The nanobody covered a mixed surface on a bacterial protein annotated as an antibiotic biosynthesis monooxygenase, from Actinomycetota. Strands bearing hydrophobic and charged side chains lay beside short helical stretches and a long, acidic loop.

Target sequence: MLIVAGHLVLDPEDRDAHIVASTAAVRLARQAPGCLDFAVSADPVDLTRVNVFERWARAEDLDAFRATSGDPDDEPVDFSRIRHFEIEQYSIQDRSQRR

Starting nanobody: QVQLQESGGGLVQAGGSLRLSCAASGRTFSRLNMGWFRQAPGKEREFVAAVGAKGGSTYYADSVKGRFTISRDNAKNTVFLQMNSLKPEDTAVYYCAGAGPNNIYLNEDAMRYWGKGTQVTVSS

Modelled complex:
Amino acid sequence: MLIVAGHLVLDPEDRDAHIVASTAAVRLARQAPGCLDFAVSADPVDLTRVNVFERWARAEDLDAFRATSGDPDDEPVDFSRIRHFEIEQYSIQDRSQRR
Amino acid sequence: QVQLQESGGGLVQAGGSLRLSCAASGRTFSRLNMGWFRQAPGKEREFVAAVGAKGGSTYYADSVKGRFTISRDNAKNTVFLQMNSLKPEDTAVYYCAGAGPNNIYLNEDAMRYWGKGTQVTVSS
Repeated sequence: MLIVAGHLVLDPEDRDAHIVASTAAVRLARQAPGCLDFAVSADPVDLTRVNVFERWARAEDLDAFRATSGDPDDEPVDFSRIRHFEIEQYSIQDRSQRR
Repeated sequence: QVQLQESGGGLVQAGGSLRLSCAASGRTFSRLNMGWFRQAPGKEREFVAAVGAKGGSTYYADSVKGRFTISRDNAKNTVFLQMNSLKPEDTAVYYCAGAGPNNIYLNEDAMRYWGKGTQVTVSS
């Protein structure tokens, strides 16, 4: 099982627009085979922070999703508004496979 | 499906400038968010700069902000990195990378296409 988690930092006036711009990618990801969770969320305390969480059944499922190009014509994310990001990918053992 | 080829690396003295180019093959270039990464000997590959598919959205690592400029020419299927005020610590192999629009992150793991790299050496 694969986790992608972390956060983005933007100016407070840009944060909600970034979340809206992410909507198409979130909808596509949640329909993808093996996607168990996909969230892009405003932080409830820090107005500059967007929290990111993805959970995938297998690394191959995420690779397949990333290989589907999708049509970029809709609402592209504006990278120039991002001041900082910390997003990492973690391989984790499923609880049912632990002894 | 998309192949990336960097050029423009070389040897330059500290304080000098260099312009890297990344030529893309394939019809999907204008759909890709593009970036530059670099790897110094014995270090992990690190993010340098990114430009959105439309060319107006840019992001820079703190270590290069104000010195490096990323740009793209979608008519020529090319991404550029203008590197000014070069320092010895900028010495690395520079890689061009691309991610599709479904990828809204800039991290290395999100990049789908990679070039072979071009060496940049900054002498003191």

Numbering ran sequentially along each chain, with no antibody scheme. Structures and binding changes alike were computed rather than measured, each change reflecting how a model judged that variant's interface.

At the start, the binder's CDR2 lay along the target from Pro76 to Phe85, while CDR3 reached the helix around Arg66 and the strand residues Val52, Glu54 and Ile87. Each design was made from, and compared with, the best one so far, called the baseline.

N107A, in CDR3, lowered predicted affinity. The binder's Asn107 had only grazed the target's Phe85 and Ile87, and the alanine variant could not be placed reliably. Such light contact did little to explain the loss.

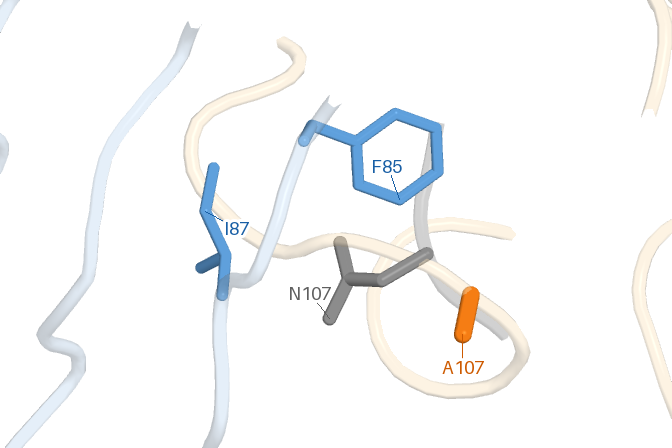
N107A laid onto the earlier pose near target Phe85 and Ile87, with the old side chain gray, the new one orange and target residues blue. Throughout, dashed lines are the polar contacts of just the one model drawn; the text counts only contacts that most of the models share.

With R112V, also in CDR3, predicted affinity rose. Arginine had rested against the target's Ala67, whereas valine touched both Arg66 and Ala67. The binder's Gly100, Asn107 and Tyr113 gained hydrogen bonds to the target backbone at Arg66, Ile87 and Ala67, respectively. A compact, neutral side chain may have let the loop settle closer to a helix already bearing a positive charge. R112V entered the baseline.

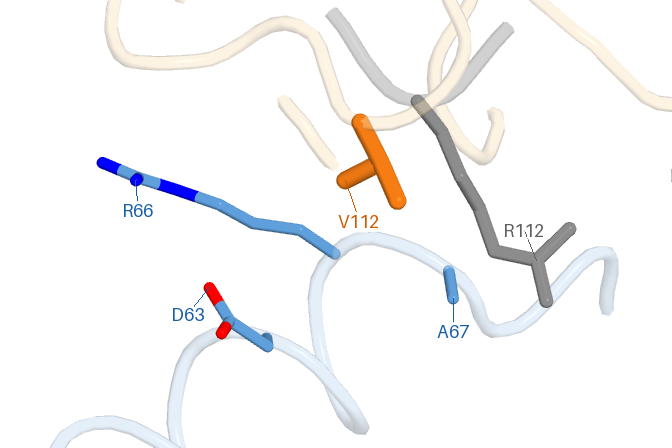
R112V beside target Asp63, Arg66 and Ala67.

L106D sent predicted affinity sharply down. The binder's Leu106 had lain against the target's Phe79 and Phe85, and no dependable pose emerged with aspartate. A carboxylate is costly to strip of water, and these aromatic rings probably offered little in return.

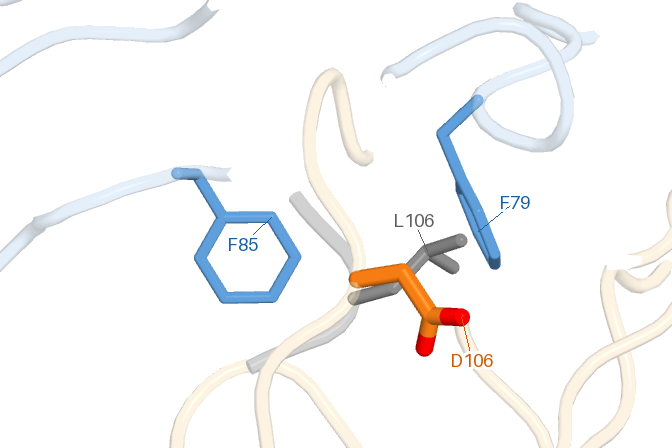
L106D with target Phe79 and Phe85.

N107Q left predicted affinity essentially unchanged. The longer amide leaned on the target's Ile87 instead of hydrogen bonding to its backbone. The binder's Lys54 gained a bond to the target's Asp73 backbone, while its Asn103 lost one to the Arg66 backbone. These exchanges apparently balanced, and asparagine stayed.

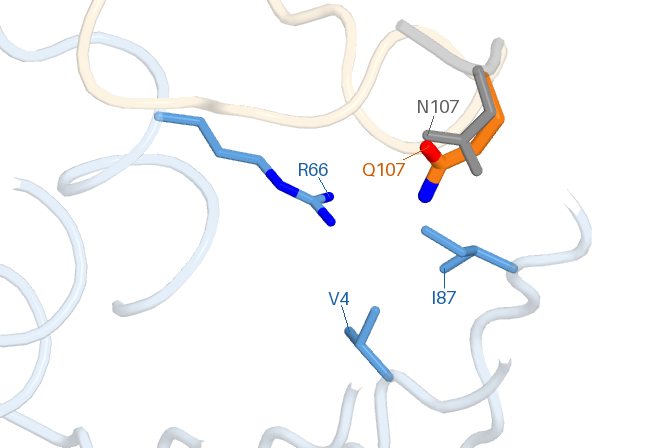
N107Q among target Val4, Arg66 and Ile87.

Predicted affinity also held level with Y59L, in CDR2. Tyrosine had spanned the target's Phe79, Ile82 and Phe85, of which leucine kept only Phe85. The backbone bonds gained with R112V disappeared, although the binder's Asn102 bonded to the target's Thr68 backbone. The broad ring thus seemed dispensable in this setting, but without a gain the edit was not adopted.

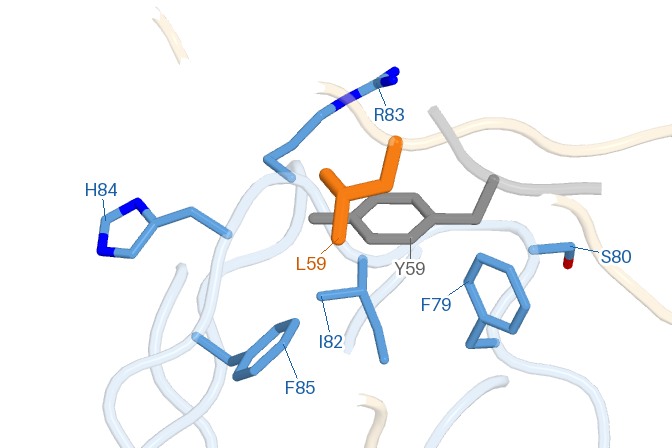
Y59L beside the target stretch from Phe79 to Phe85.

N107L brought a fall in predicted affinity. Leucine lay against the target's Phe85 and Ile87 but could not make asparagine's hydrogen bond to the Ile87 backbone, and the binder's Asn103 lost contact with the target's Arg66. Since glutamine had also given up that Ile87 bond without penalty, the pattern suggested a preference for an amide at 107 more than a need for one particular bond.

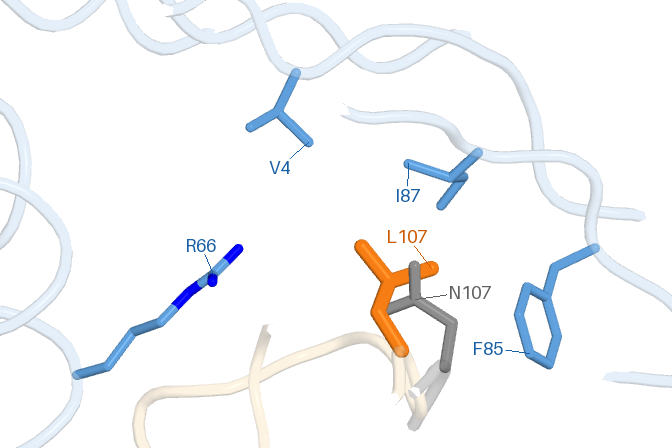
N107L among target Val4, Arg66, Phe85 and Ile87.

Y105M, in CDR3, raised predicted affinity. Tyrosine had touched the target's Val52, Glu54 and Ile87 and hydrogen bonded to Glu54, while methionine retained only Ile87. Meanwhile Arg31, in the binder's CDR1, gained bonds to the target backbone at Ser69, Asp71 and Asp74. The thinner local contacts did not explain the gain, though a slimmer side chain may have eased the fit elsewhere. The edit was carried forward.

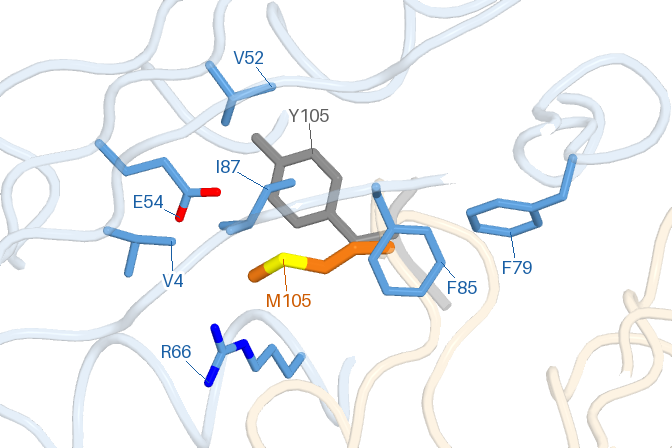
Y105M with nearby target residues including Val52, Glu54 and Ile87.

Predicted affinity fell with L106V. Valine still touched the target's Phe79 but no longer reached Phe85, and the binder's Arg31 traded its new hydrogen bonds for nonpolar contact with the target loop. Together with the aspartate result, this suggested that position 106 needed both hydrophobicity and enough length to bridge the rings.

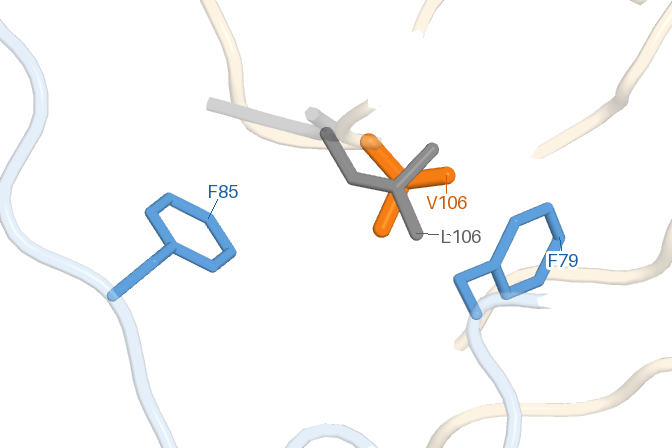
L106V with target Phe79 and Phe85.

P101L, in CDR3, likewise reduced predicted affinity. Proline had sat against the target's Ser69 and Pro76, with a main-chain hydrogen bond to Val77. Leucine touched Gly70 instead, the binder shifted, and its Arg31 again lost its bonds to the loop. A bulky nonpolar group was probably a poor match for this stretch of exposed backbone.

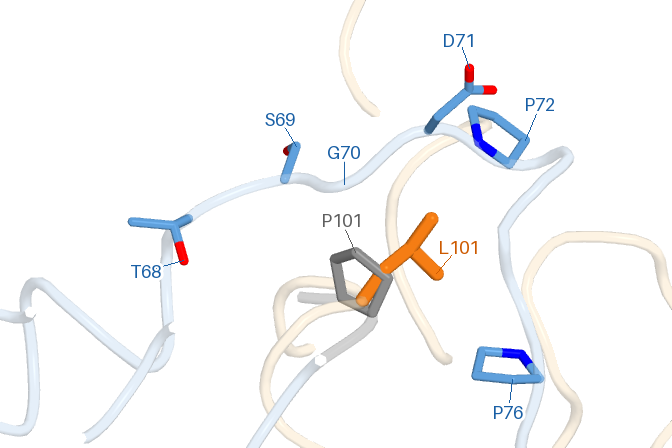
P101L beside the target loop from Thr68 to Pro72, and Pro76.

V112I caused a steep drop in predicted affinity. The binder's Val112 had by then nestled against the target's Asp63, Arg66 and Ala67, and the isoleucine variant had no trustworthy placement. One extra carbon may have crowded this seat on the helix. Arginine, though longer, had been accommodated earlier, perhaps because it could bend away.

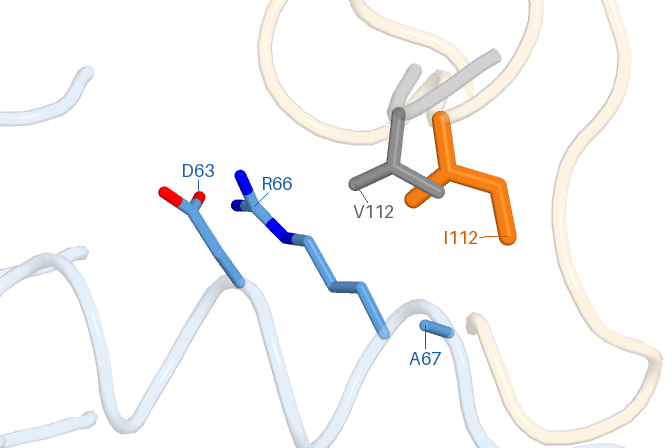
V112I beside target Asp63, Arg66 and Ala67.

Predicted affinity plunged with I104R, in CDR3. Isoleucine had been lying against the target's Phe38 and Val52, and arginine left the binding geometry uncertain. A long, charged side chain likely suited this hydrophobic recess badly, even with the target's Glu54 nearby.

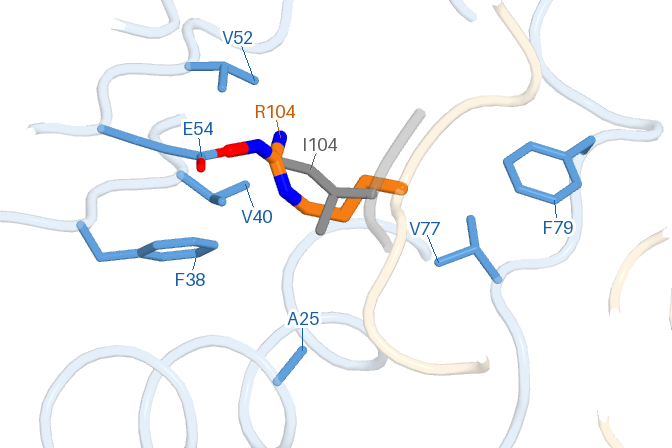
I104R among target residues including Phe38, Val52 and Glu54.

I104L increased predicted affinity. Leucine kept the same target partners, Phe38 and Val52. A hydrogen bond to the target's Ser80 backbone passed from the binder's Tyr59 to its Ser57, and the binder's Asp109 moved away from the like charge of the target's Glu88. Branching farther from the main chain may have improved the fit while preserving hydrophobicity. Leu104 joined the baseline.

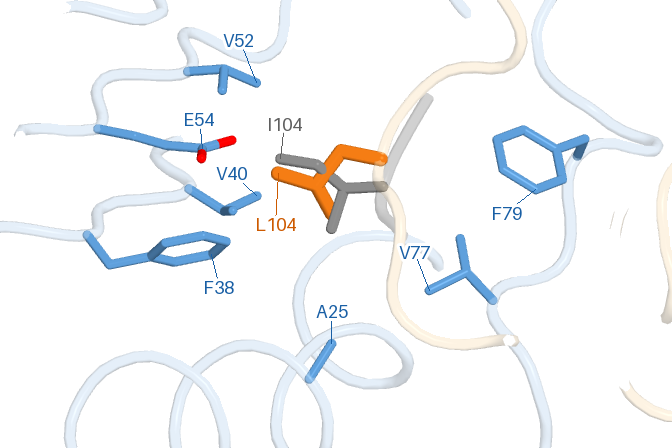
I104L among target residues including Phe38, Val52 and Phe79.

A110Y, in CDR3, lowered predicted affinity. Alanine had scarcely reached the target's Arg66, whereas tyrosine pressed against it and hydrogen bonded to Glu54. Farther away, the binder's Lys54 lost contact with the target's Glu75. The richer local contacts did not account for the fall, and the ring may have been awkward to accommodate.

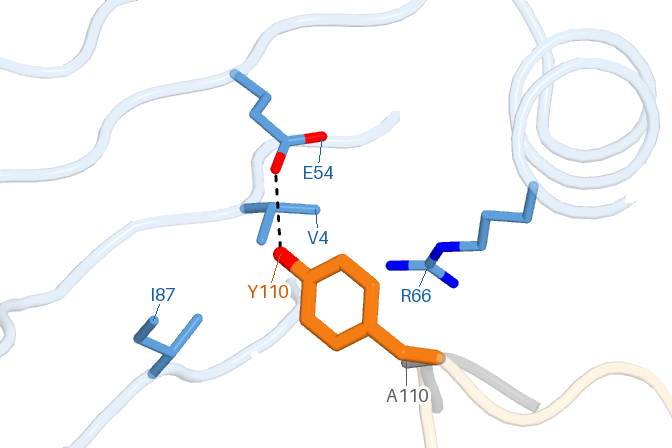
A110Y among target Val4, Glu54, Arg66 and Ile87.

With A110W, predicted affinity fell a long way. Tryptophan replaced the same lightly engaged alanine beside the target's Arg66, and the complex could no longer be modelled with confidence. The larger ring's greater penalty was consistent with limited room at 110.

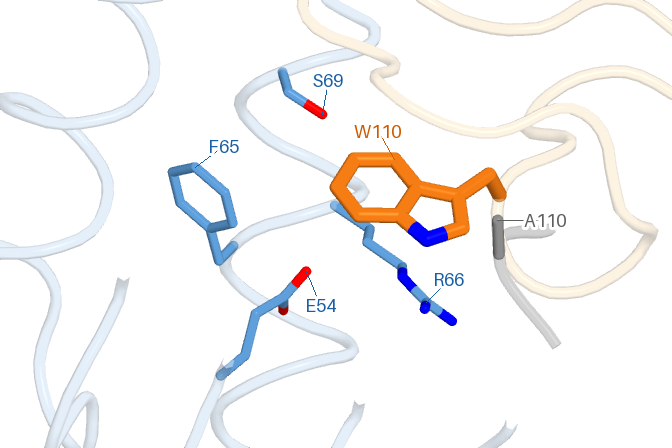
A110W among target Glu54, Phe65, Arg66 and Ser69.

P101T lifted predicted affinity. Threonine kept proline's contact with the target's Ser69 and gave up Pro76 and Val77. Its main chain hydrogen bonded to Thr68 and Ser69, and its hydroxyl to the Gly70 backbone. Unlike proline, threonine has a backbone NH, and unlike leucine it is small and polar, which plausibly suited the loop. The binder's Arg31 lost its earlier bonds here too, so they were evidently not essential. The edit was kept.

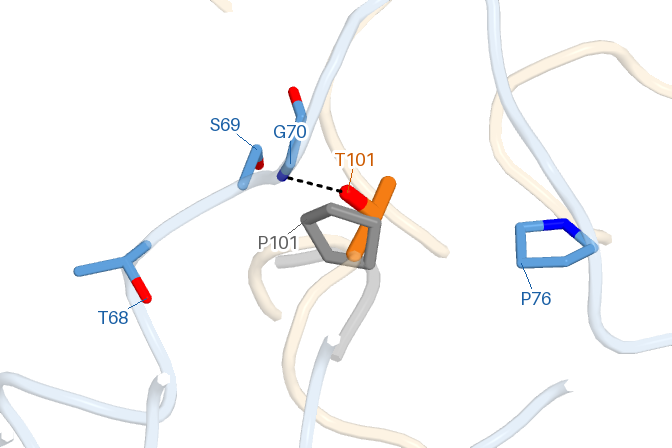
P101T beside target Thr68, Ser69, Gly70 and Pro76.

M105L produced a rise in predicted affinity. Methionine by then touched the target's Val52 and Ile87, and leucine did the same, while the binder's Tyr59 gained contact with the target's Arg83. The contacts offered little explanation, but the less flexible leucine may have filled the space at a smaller cost in lost motion. It was retained.

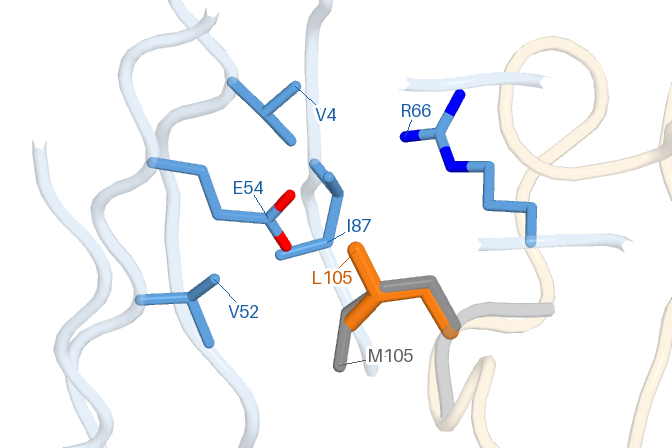
M105L among target residues including Val52, Glu54 and Ile87.

The best design overall was therefore P101T/I104L/Y105L/R112V, with a confidently modelled interface and predicted affinity far above that of the start.

Final nanobody: QVQLQESGGGLVQAGGSLRLSCAASGRTFSRLNMGWFRQAPGKEREFVAAVGAKGGSTYYADSVKGRFTISRDNAKNTVFLQMNSLKPEDTAVYYCAGAGTNNLLLNEDAMVYWGKGTQVTVSS

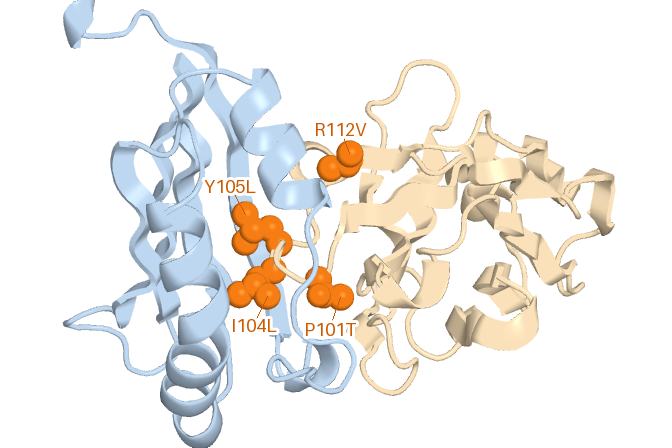
The whole final complex, with the target pale blue, the binder pale orange and the side chains that differed from the start as orange spheres.

For this target, the predictions favored a CDR3 built around a run of medium-sized aliphatic side chains. The binder's Leu106 bridged the target's Phe79 and Phe85, and Leu105 covered Val52 and Ile87. Leu104 ended against Ser22, Ala25 and Val77, so its exact seat was less certain than its preference for a nonpolar side chain.

Around that core, the predictions favored small, polar threonine at binder position 101, which joined Asn102 in hydrogen bonding to the target loop from Thr68 to Gly70. They also favored an amide at 107 near Ile87, compact valine at 112 against Arg66, and alanine at 110. CDR2 supported the interface from Phe79 to Phe85, where its position 59 accepted tyrosine or leucine.

The changes to avoid, by these predictions, were arginine at 104, aspartate or the shorter valine at 106, leucine at 101, alanine or leucine at 107, aromatic rings at 110 and isoleucine at 112. Matching each side chain's size and polarity to its site appeared to matter more than adding contacts.